# Redesigning a nanobody surface against a GAF domain, edit by edit

The target is a GAF domain-containing protein from Planctomycetota.

Target sequence: MTAGPPDRAAAYRSIEDHLARVGPVDAGVFIDLAWDALSPVGVSWIGFYRHDLDSDQLLLEHRRDRPACSPIGLHGVCGQALRHRRTRIVRDVAELGEDYVACDPRDRSELVIPLGRDPGTTGTAETADRVLDLDSFELDAFSDVDDARIRAILGIAGFHPIDAGPPLRSVPGED

Starting nanobody: DVQLVESGGGLVQPGGSLRLSCAASESISSSVFMAWYRQGPGEQRELVAVIYKNGITFYADSVKGRFTISRDNAKNMVYLLMSNLRPEDTAVYYCNRNIIAPWGQGTQVTVSS

Predicted complex (target, then binder):
């Protein structure tokens, strides 16, 4: 585990405590809660992208606080998280080459968590249909701790993070 | 930092009603949520009601059907309408916003026959 980003433990605890009391929330409320708590501690952008099966692209749903590209293709980091059903942790987006979809040139690092649909199929192997995408203006701003804490928060909030294996790191071309 | 001032508490008989008010020193229109909490004697502070920016509400099971939270963004006010009050509703009531915000002084509600 690499120490580098701001300490986010208090922010995560505050979100967890609130969600434990109120239960599931919609995606817009989730983004607002997460942005309010995390933007002071090194998160520069947060949003959901949904996989649109008709166009085979990712469409932006909810986000804070800036506009971002939409639609985006499946070749980049978000698409990799979706296809591999594993979190992508990117230490430095400059190392990605053609795998990077650059919407804001200030962004330096990224965390992408794949999500499945409603658990109507009772915890069976799920196809990812969304990602939660977090950016930072700082290098190496996200770690396995952030992945684990955000996944727990997503679960309490009523989302279904998919865990097909440990996070994928900044290794180009990995499928 | 936003100051939140609670008012409207008092002594009321069981079955009675009260409306609590929360006045904010700054605009609340952008707040992710506004909420009421309460703390009874020797107890931990507990969440009572939440209203999110999009208007969705949450109520603790103990008050559901008896309490109503509302917000008036134009007046920077949050309200808690309490009906059919019971002795167990006796507490200091606090208004708060967002996930990380300081607590005000609260307003005492006492339900006693």
């Amino acid at each position: 585990m690499t120490a580098g980003p701001p300490d986010r433990a208090a922010a995560y605890r505050s979100i967890e405590d609130h969600l434990a009391r109120v239960g599931p929330v919609d995606a817009g409320v989730f983004i607002d809660l997460a942005w309010d708590a995390l933007s002071p501690v090194g998160v520069s952008w947060i949003g959901f992208y949904r996989h649109d099966l008709d166009s085979d692209q990712l469409l932006l749903e909810h986000r804070r606080d800036r506009p971002a590209c939409s639609p985006i293709g499946l070749h980049g980091v978000c698409g990799q998280a979706l296809r591999h059903r594993r979190t992508r942790i990117v230490r430095d987006v400059a190392e990605l080459g053609e795998d990077y979809v650059a919407c804001d040139p200030r962004d330096r690092s990224e965390l992408v968590i794949p999500l499945g649909r409603d658990p109507g199929t009772t915890g069976t192997a799920e196809t990812a249909d969304r990602v939660l995408d977090l950016d930072s203006f700082e290098l190496d701003a996200f770690s396995d701790v952030d992945d684990a804490r955000i996944r727990a928060i997503l679960g309490i909030a009523g989302f279904h993070p998919i865990d097909a294996g440990p996070p994928l790191r900044s290794v180009p071309g990995e499928d | 930092d936003v100051q939140l001032v609670e008012s409207g508490g008092g002594l009321v008989q069981p079955g009675g009603s009260l409306r609590l008010s929360c006045a904010a020193s700054e605009s609340i229109s952008s707040s992710v949520f506004m909420a009421w909490y309460r703390q009874g004697p020797g107890e931990q502070r507990e969440l009572v009601a939440v209203i999110y920016k999009n208007g969705i509400t949450f109520y603790a099971d103990s008050v559901k059907g008896r309490f109503t939270i509302s917000r008036d963004n134009a007046k920077n006010m949050v309200y808690l309408l309490m009906s059919n009050l019971r002795p167990e509703d006796t507490a200091v009531y606090y208004c708060n916003r967002n996930i990380i915000a300081p607590w005000g002084q609260g307003t005492q509600v006492t339900v006693s026959s």

Every structure and every outcome below was computed, by modelling and scoring the interface, and none was measured in an experiment.

## 1. Asn54Thr + Phe58Tyr

Residues are numbered sequentially along each chain, not by an antibody scheme. The reference, meaning the best design so far, is at this point the starting nanobody. Both edits fall in CDR2. The binder's Asn54 hydrogen-bonds to Asp26 in a loop of the target, and its Phe58 packs against Arg21 and Val22 on a helix.

Predicted affinity falls sharply, and the reference stays. The model cannot place this mutant reliably, so its new contacts are unknown. One possible reason is that threonine is polar but lacks asparagine's amide, which may cost the link to Asp26. The pair does not show which edit matters more.

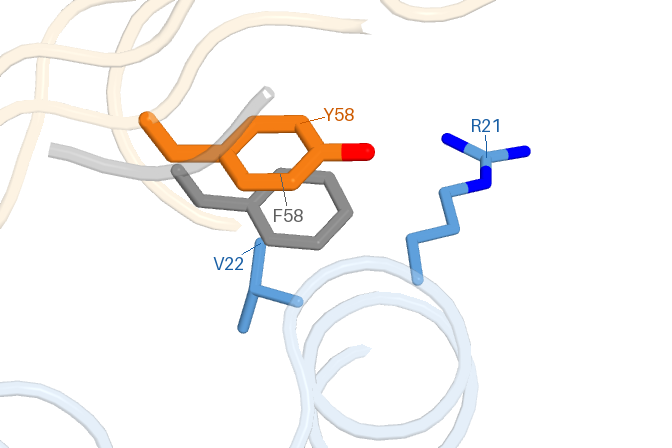
Phe58Tyr beside target residues Arg21 and Val22, with the old side chain in gray, the new one in orange and the target in blue. Only one of the repeated predictions is pictured each time, with dashes for its possible hydrogen bonds; the discussion ignores those that don't recur across predictions.

## 2. Ile99Tyr + Ile100Ser

These edits are neighbors in CDR3. Ile99 packs on the target's Ser14, Ile15 and Leu33, all on helices, while Ile100 rests on Ser14.

The mutant is far less likely to bind, by the model, and neither edit is kept. No trustworthy pose comes back, so the contacts cannot explain the result directly. Both replacements bring a polar hydroxyl to a place where the binder had purely greasy side chains, which probably suits Ile15 and Leu33 poorly.

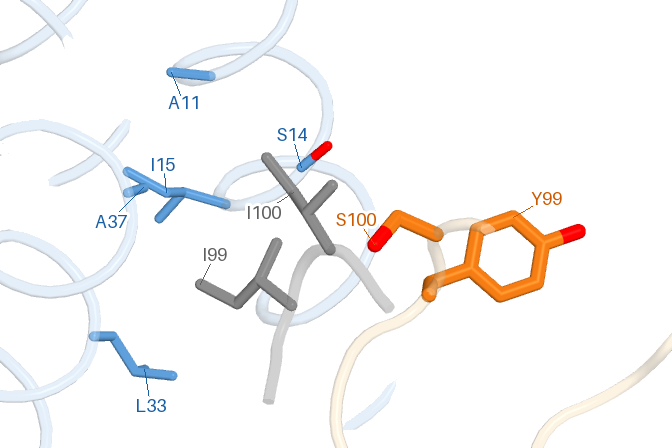
Ile99Tyr and Ile100Ser laid onto the reference's pose, near target residues Ala11, Ser14, Ile15, Leu33 and Ala37.

## 3. Phe33Met + Val50Ile

Here one edit is in CDR1 and the other in CDR2, and the two old residues share a neighbor. Phe33 packs on the target's His18 and Leu33, and Val50 also packs on His18.

Together the edits are predicted to be strongly deleterious, so the reference is unchanged. The mutant's position on the target is uncertain. Methionine is greasy, like phenylalanine, but has no aromatic ring, and that may weaken the packing on His18. Whether the slightly larger isoleucine adds to the harm is not separated here.

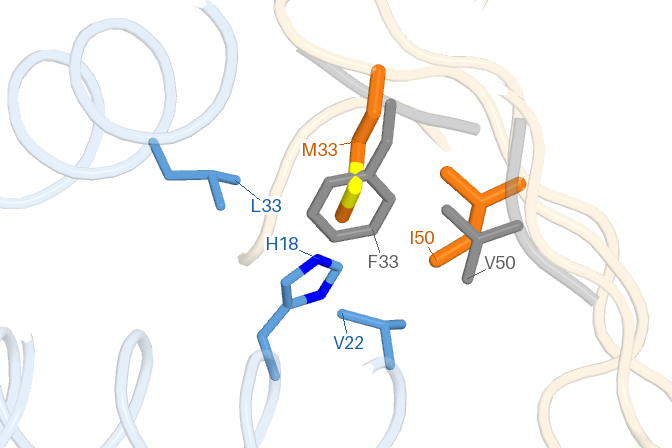
Phe33Met and Val50Ile near target residues His18, Val22 and Leu33.

## 4. Phe58Tyr + Ala101Gly

Phe58Tyr returns with a different partner. Phe58 still packs on Arg21 and Val22 of the target. Ala101, in CDR3, makes no steady contact with the target.

Predicted affinity decreases greatly, and the reference stands. This time the pose is readable. Tyr58 keeps the packing on Arg21 and Val22 and gains a hydrogen bond to the backbone of Arg21, while Gly101 touches nothing, as alanine did. The losses are elsewhere in CDR3: Asn98 no longer packs on Asp36, and Ile99 lets go of Ile15 and Leu33. Glycine is more flexible than alanine, which might loosen this loop, but the pair cannot prove it.

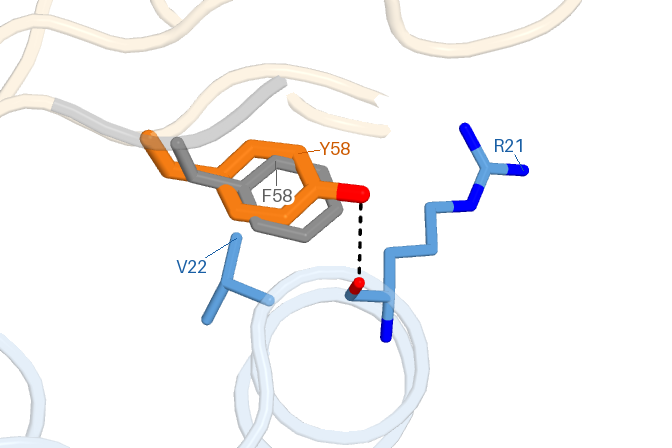
Phe58Tyr near target residues Arg21 and Val22.

## 5. Val32Ile + Phe33Thr

Both edits are in CDR1. Val32 packs on the target's Asp32, Leu33 and Asp36, and Phe33 covers His18 and Leu33.

The model predicts a harmful change, and a large one. The reference carries on as before. With no dependable pose, the new contacts stay unknown. Threonine is much smaller than phenylalanine and more polar, so it likely leaves His18 and Leu33 poorly covered. The isoleucine edit is milder chemically, but its own effect remains hidden.

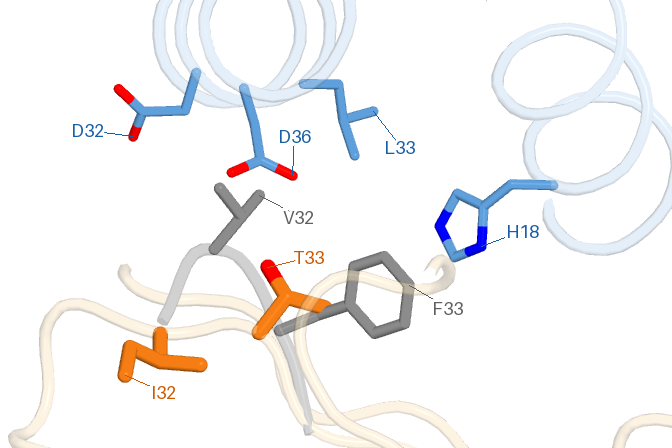
Val32Ile and Phe33Thr laid onto the reference's pose, near target residues His18, Asp32, Leu33 and Asp36.

## 6. Ile99Leu + Ile100Phe

The edits are again at the two CDR3 neighbors. In the reference, Ile99 packs on Ser14, Ile15 and Leu33 of the target, and Ile100 on Ser14.

Predicted affinity rises, and both edits are carried forward into a new reference. Leu99 packs on Ser14, Ile15 and His18, and its backbone hydrogen-bonds to Asp36. Phe100 packs on Ser14 and also reaches Ala37. Away from the edits, the binder's Lys53 no longer sits close to the like-charged Arg64. Phenylalanine is larger than isoleucine and still greasy, which probably helps it cover more of this helical surface. The gain belongs to the pair, since neither edit was tried alone.

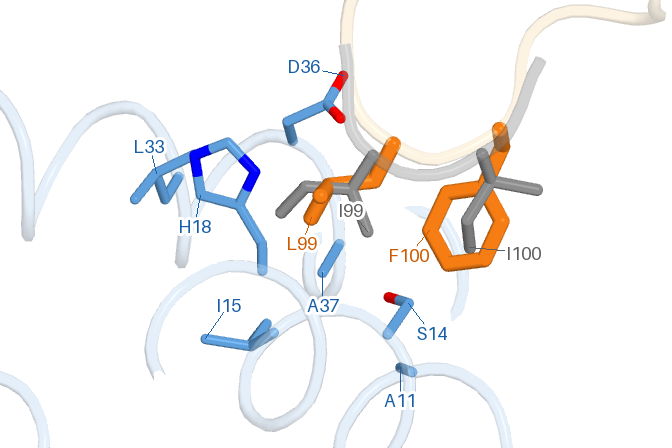
Ile99Leu and Ile100Phe near target residues Ala11, Ser14, Ile15, His18, Leu33, Asp36 and Ala37.

## 7. Val50Ile + Phe58Leu

Two greasy CDR2 residues are exchanged for other greasy ones. Val50 packs on the target's His18, and Phe58 on Arg21 and Val22.

This mutant is much less likely to bind, by the model, so the reference keeps Val50 and Phe58. Ile50 makes only slight contact with His18 and Val22. Leu58 holds on to Val22 but loses Arg21. Farther off, Leu99 gives up Ile15, and Lys53 again comes near Arg64, positive beside positive. Leucine is smaller than phenylalanine and has no ring, which may be why it covers less of the target.

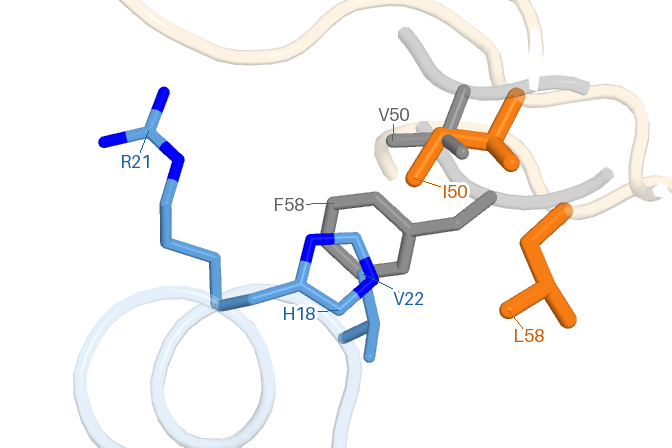
Val50Ile and Phe58Leu near target residues His18, Arg21 and Val22.

## 8. Tyr52Thr + Asn54Glu

Both edits stay in CDR2. Tyr52 hydrogen-bonds to the target's His18 and packs on His18 and Val29. Asn54, in the present reference, makes only light contact with Asp26 and Val29.

The combination is predicted to be severely harmful, and it is dropped. The model gives no reliable placement for the mutant. Glutamate puts a negative charge near the negative Asp26, where repulsion is likely. Threonine also takes away the large ring at position 52, so the blame cannot be divided.

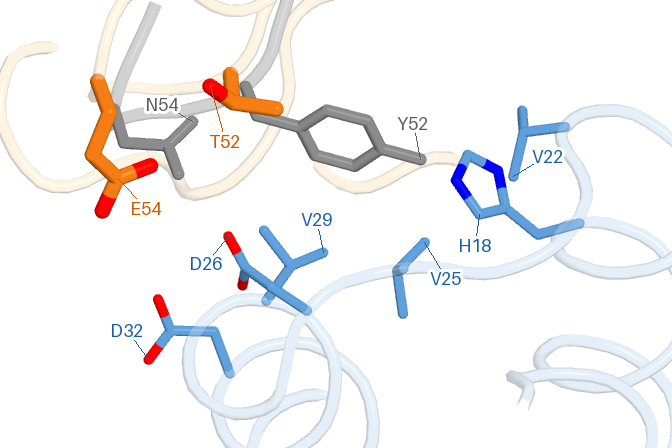
Tyr52Thr and Asn54Glu laid onto the reference's pose, near target residues His18, Val22, Val25, Asp26, Val29 and Asp32.

## 9. Val32Thr + Phe33His

The CDR1 pair is edited again. Val32 packs on the target's Asp32 and Leu33, and Phe33 on His18 and Leu33.

Predicted affinity drops steeply, leaving the reference as it was. Once more the mutant's pose is too uncertain to read. Threonine is close to valine in size, and histidine keeps an aromatic ring, but both are more polar than what they replace. That polarity is a likely handicap beside Leu33.

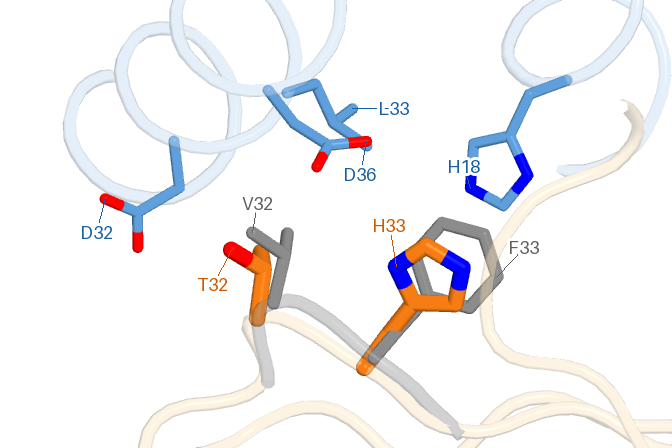
Val32Thr and Phe33His laid onto the reference's pose, near target residues His18, Asp32, Leu33 and Asp36.

## 10. Tyr52His + Leu99Met

This mutant joins a CDR2 edit to a CDR3 edit. Tyr52 hydrogen-bonds to His18 and packs on His18 and Val29 of the target. Leu99 packs on Ser14, Ile15 and His18, with its backbone hydrogen-bonded to Asp36.

The edits are predicted to be highly deleterious together, and the reference remains. No confident contacts can be listed for either new residue. Histidine is smaller and more polar than tyrosine, so it may pack less well on Val29. Methionine's share is unknown.

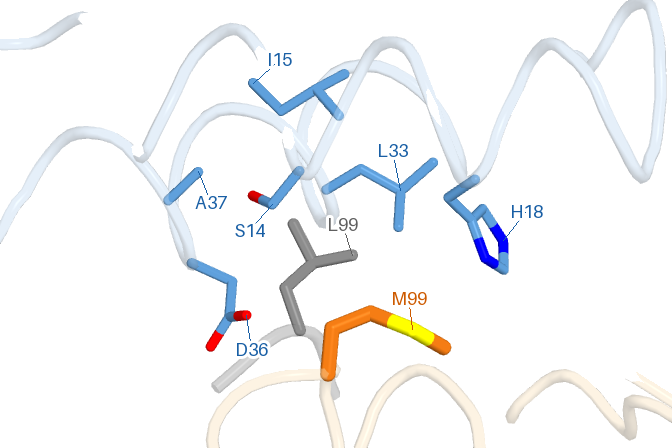
Leu99Met laid onto the reference's pose, near target residues Ser14, Ile15, His18, Leu33, Asp36 and Ala37.

## 11. Lys53Arg + Ile56Ser

Both positions are in CDR2. Lys53 makes no steady contact with the target in this reference, and Ile56 only grazes Asp26.

By the model, this mutant is more likely to bind, and both edits join the reference. Arg53 forms a salt bridge with the target's Asp32, although it also lies close to Arg64, which has the same charge. Ser56 lightly touches Asp26 and Val29. The attraction between Arg53 and Asp32 is the likeliest source of the gain, but serine's part was not tested separately.

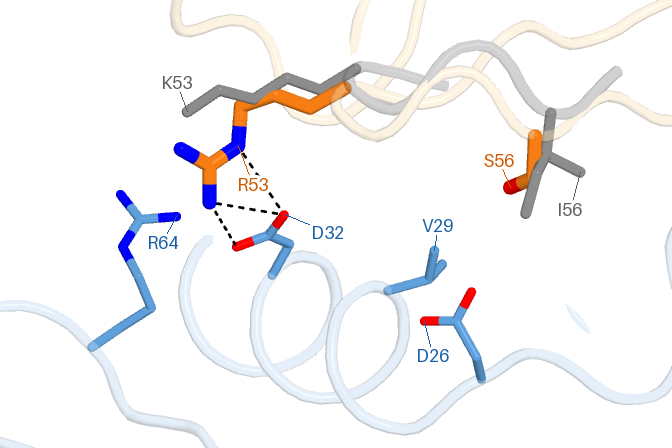
Lys53Arg and Ile56Ser near target residues Asp26, Val29, Asp32 and Arg64.

## 12. Tyr52His + Leu99Ile

Tyr52His comes back, now beside an edit that restores the starting residue at position 99. Tyr52 has the same contacts with His18 and Val29 as before. Leu99 packs on the target's Ser14, Ile15, His18 and Ala37, and its backbone bonds to Asp36.

Predicted affinity falls far below the reference, which is retained. The pose is again unreliable. Since the starting design carried Ile99 itself, the histidine is a reasonable suspect, though Ile99 now has a different neighbor in Phe100.

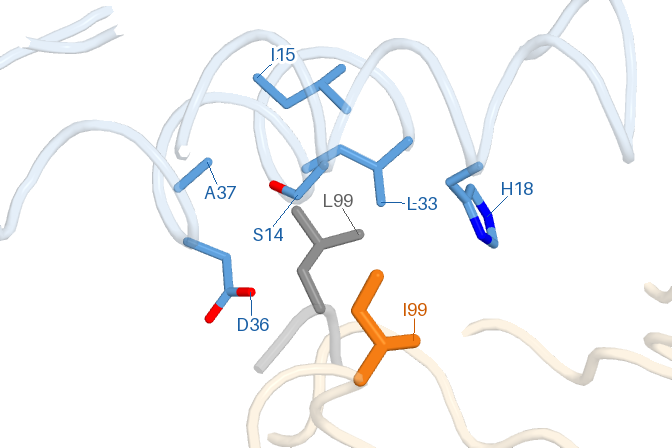
Leu99Ile laid onto the reference's pose, near target residues Ser14, Ile15, His18, Leu33, Asp36 and Ala37.

## 13. Arg53Lys + Asn54Ser

These CDR2 neighbors both face charged target residues. Arg53 has its salt bridge with Asp32 and lies near Arg64, while Asn54 hydrogen-bonds to Asp26.

The mutant is predicted to be harmful, by a plain margin rather than a drastic one, and the reference holds. Lys53 keeps the salt bridge and the uneasy closeness to Arg64. Ser54 has no steady contact with the target. Serine is shorter than asparagine, so the lost link to Asp26 may account for much of the drop.

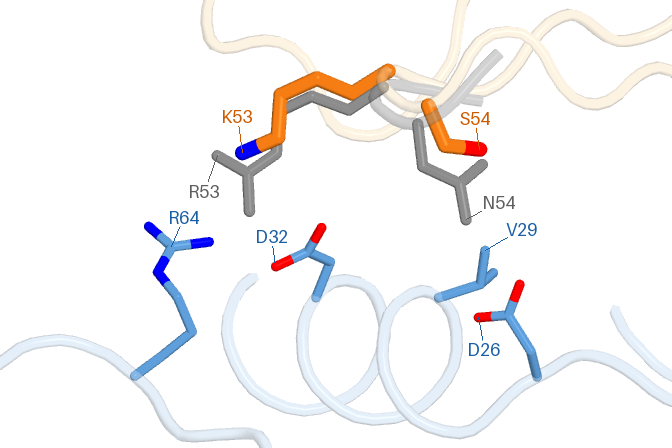
Arg53Lys and Asn54Ser near target residues Asp26, Val29, Asp32 and Arg64.

## 14. Tyr52Trp + Leu99Tyr

Both edits install large aromatic residues. Tyr52 bonds to His18 and packs on His18 and Val29. Leu99 packs on Ser14, Ile15, His18 and Ala37 of the target, with its backbone bonded to Asp36.

Predicted affinity declines heavily, so neither edit is adopted. The model settles on no clear pose. The added bulk may be hard to fit at these two sites, but the contacts cannot confirm it.

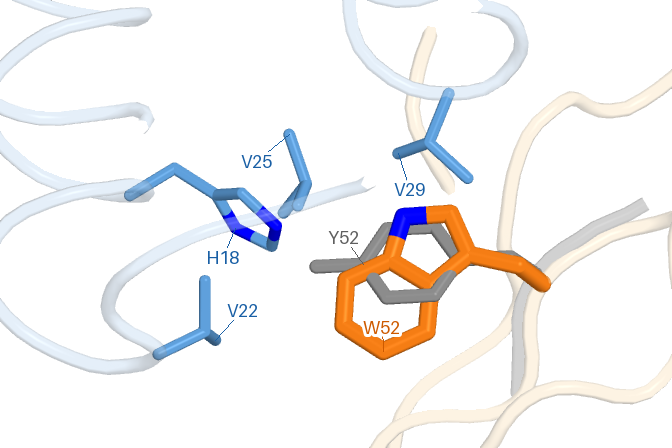
Tyr52Trp laid onto the reference's pose, near target residues His18, Val22, Val25 and Val29.

## 15. Asn54Pro + Ser56Thr

Asn54 hydrogen-bonds to the target's Asp26, and Ser56 lightly touches Asp26 and Val29. Both are in CDR2.

The pair is predicted to be deleterious, again plainly but not drastically, and the reference is kept. Pro54 makes no steady contact, and Thr56 only brushes Asp26. Proline's side chain is nonpolar and cannot replace asparagine's hydrogen bond, a likely part of the loss.

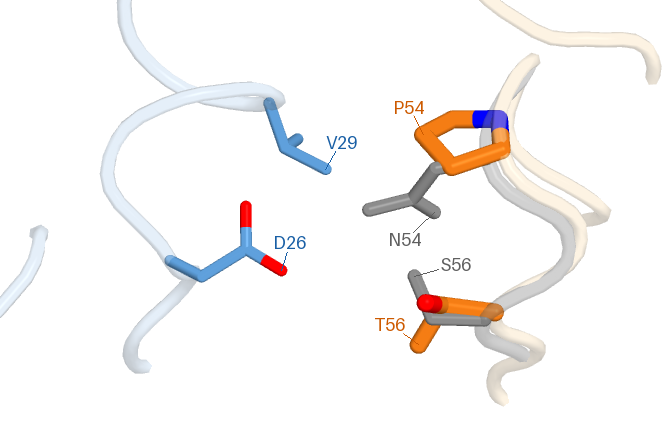
Asn54Pro and Ser56Thr near target residues Asp26 and Val29.

## The best design

The overall best is the reference formed by Lys53Arg + Ile56Ser on top of Ile99Leu + Ile100Phe. Its predicted affinity is far above that of the starting nanobody.

Final sequence: DVQLVESGGGLVQPGGSLRLSCAASESISSSVFMAWYRQGPGEQRELVAVIYRNGSTFYADSVKGRFTISRDNAKNMVYLLMSNLRPEDTAVYYCNRNLFAPWGQGTQVTVSS

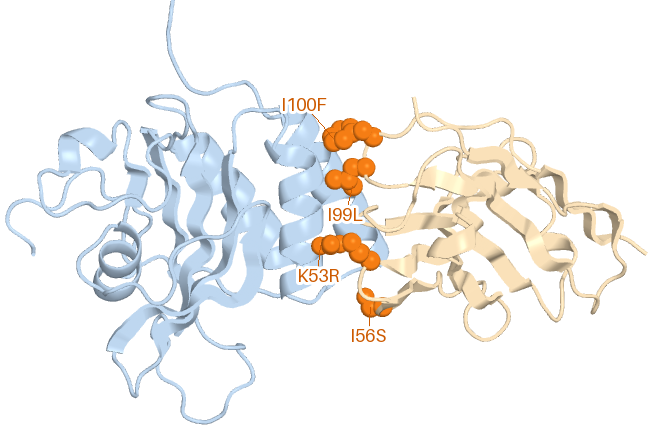
The whole final complex, with the target in pale blue, the binder in pale orange and the side chains that differ from the start as orange spheres.

## What this target wants from a binder

The predictions favor a greasy center with polar contacts at its edge. In CDR3, leucine at 99 and phenylalanine at 100 suit the helical surface around Ser14, Ile15 and Ala37, though they were only tested as a pair. Polar replacements there fared badly.

Phe33 looks like a position for a large, greasy aromatic: methionine, threonine and histidine all appeared in failing mutants. Val32 and Val50 are also best left alone, as is Phe58, where neither tyrosine nor leucine helped. Tyr52, which both packs and hydrogen-bonds, appears hard to replace, since threonine, histidine and tryptophan all came with large predicted losses. Every one of these edits had a partner, so the evidence is suggestive, not conclusive.

At the edge, a positive side chain at 53 answers Asp32, with arginine favored despite nearby Arg64. Asparagine at 54 suits Asp26, and threonine, glutamate, serine and proline all arrived in weaker mutants. A small serine at 56 is acceptable. What to avoid, on this evidence, is polarity in the greasy center, negative charge near Asp26, and shrinking the aromatic residues that cover His18 and Arg21.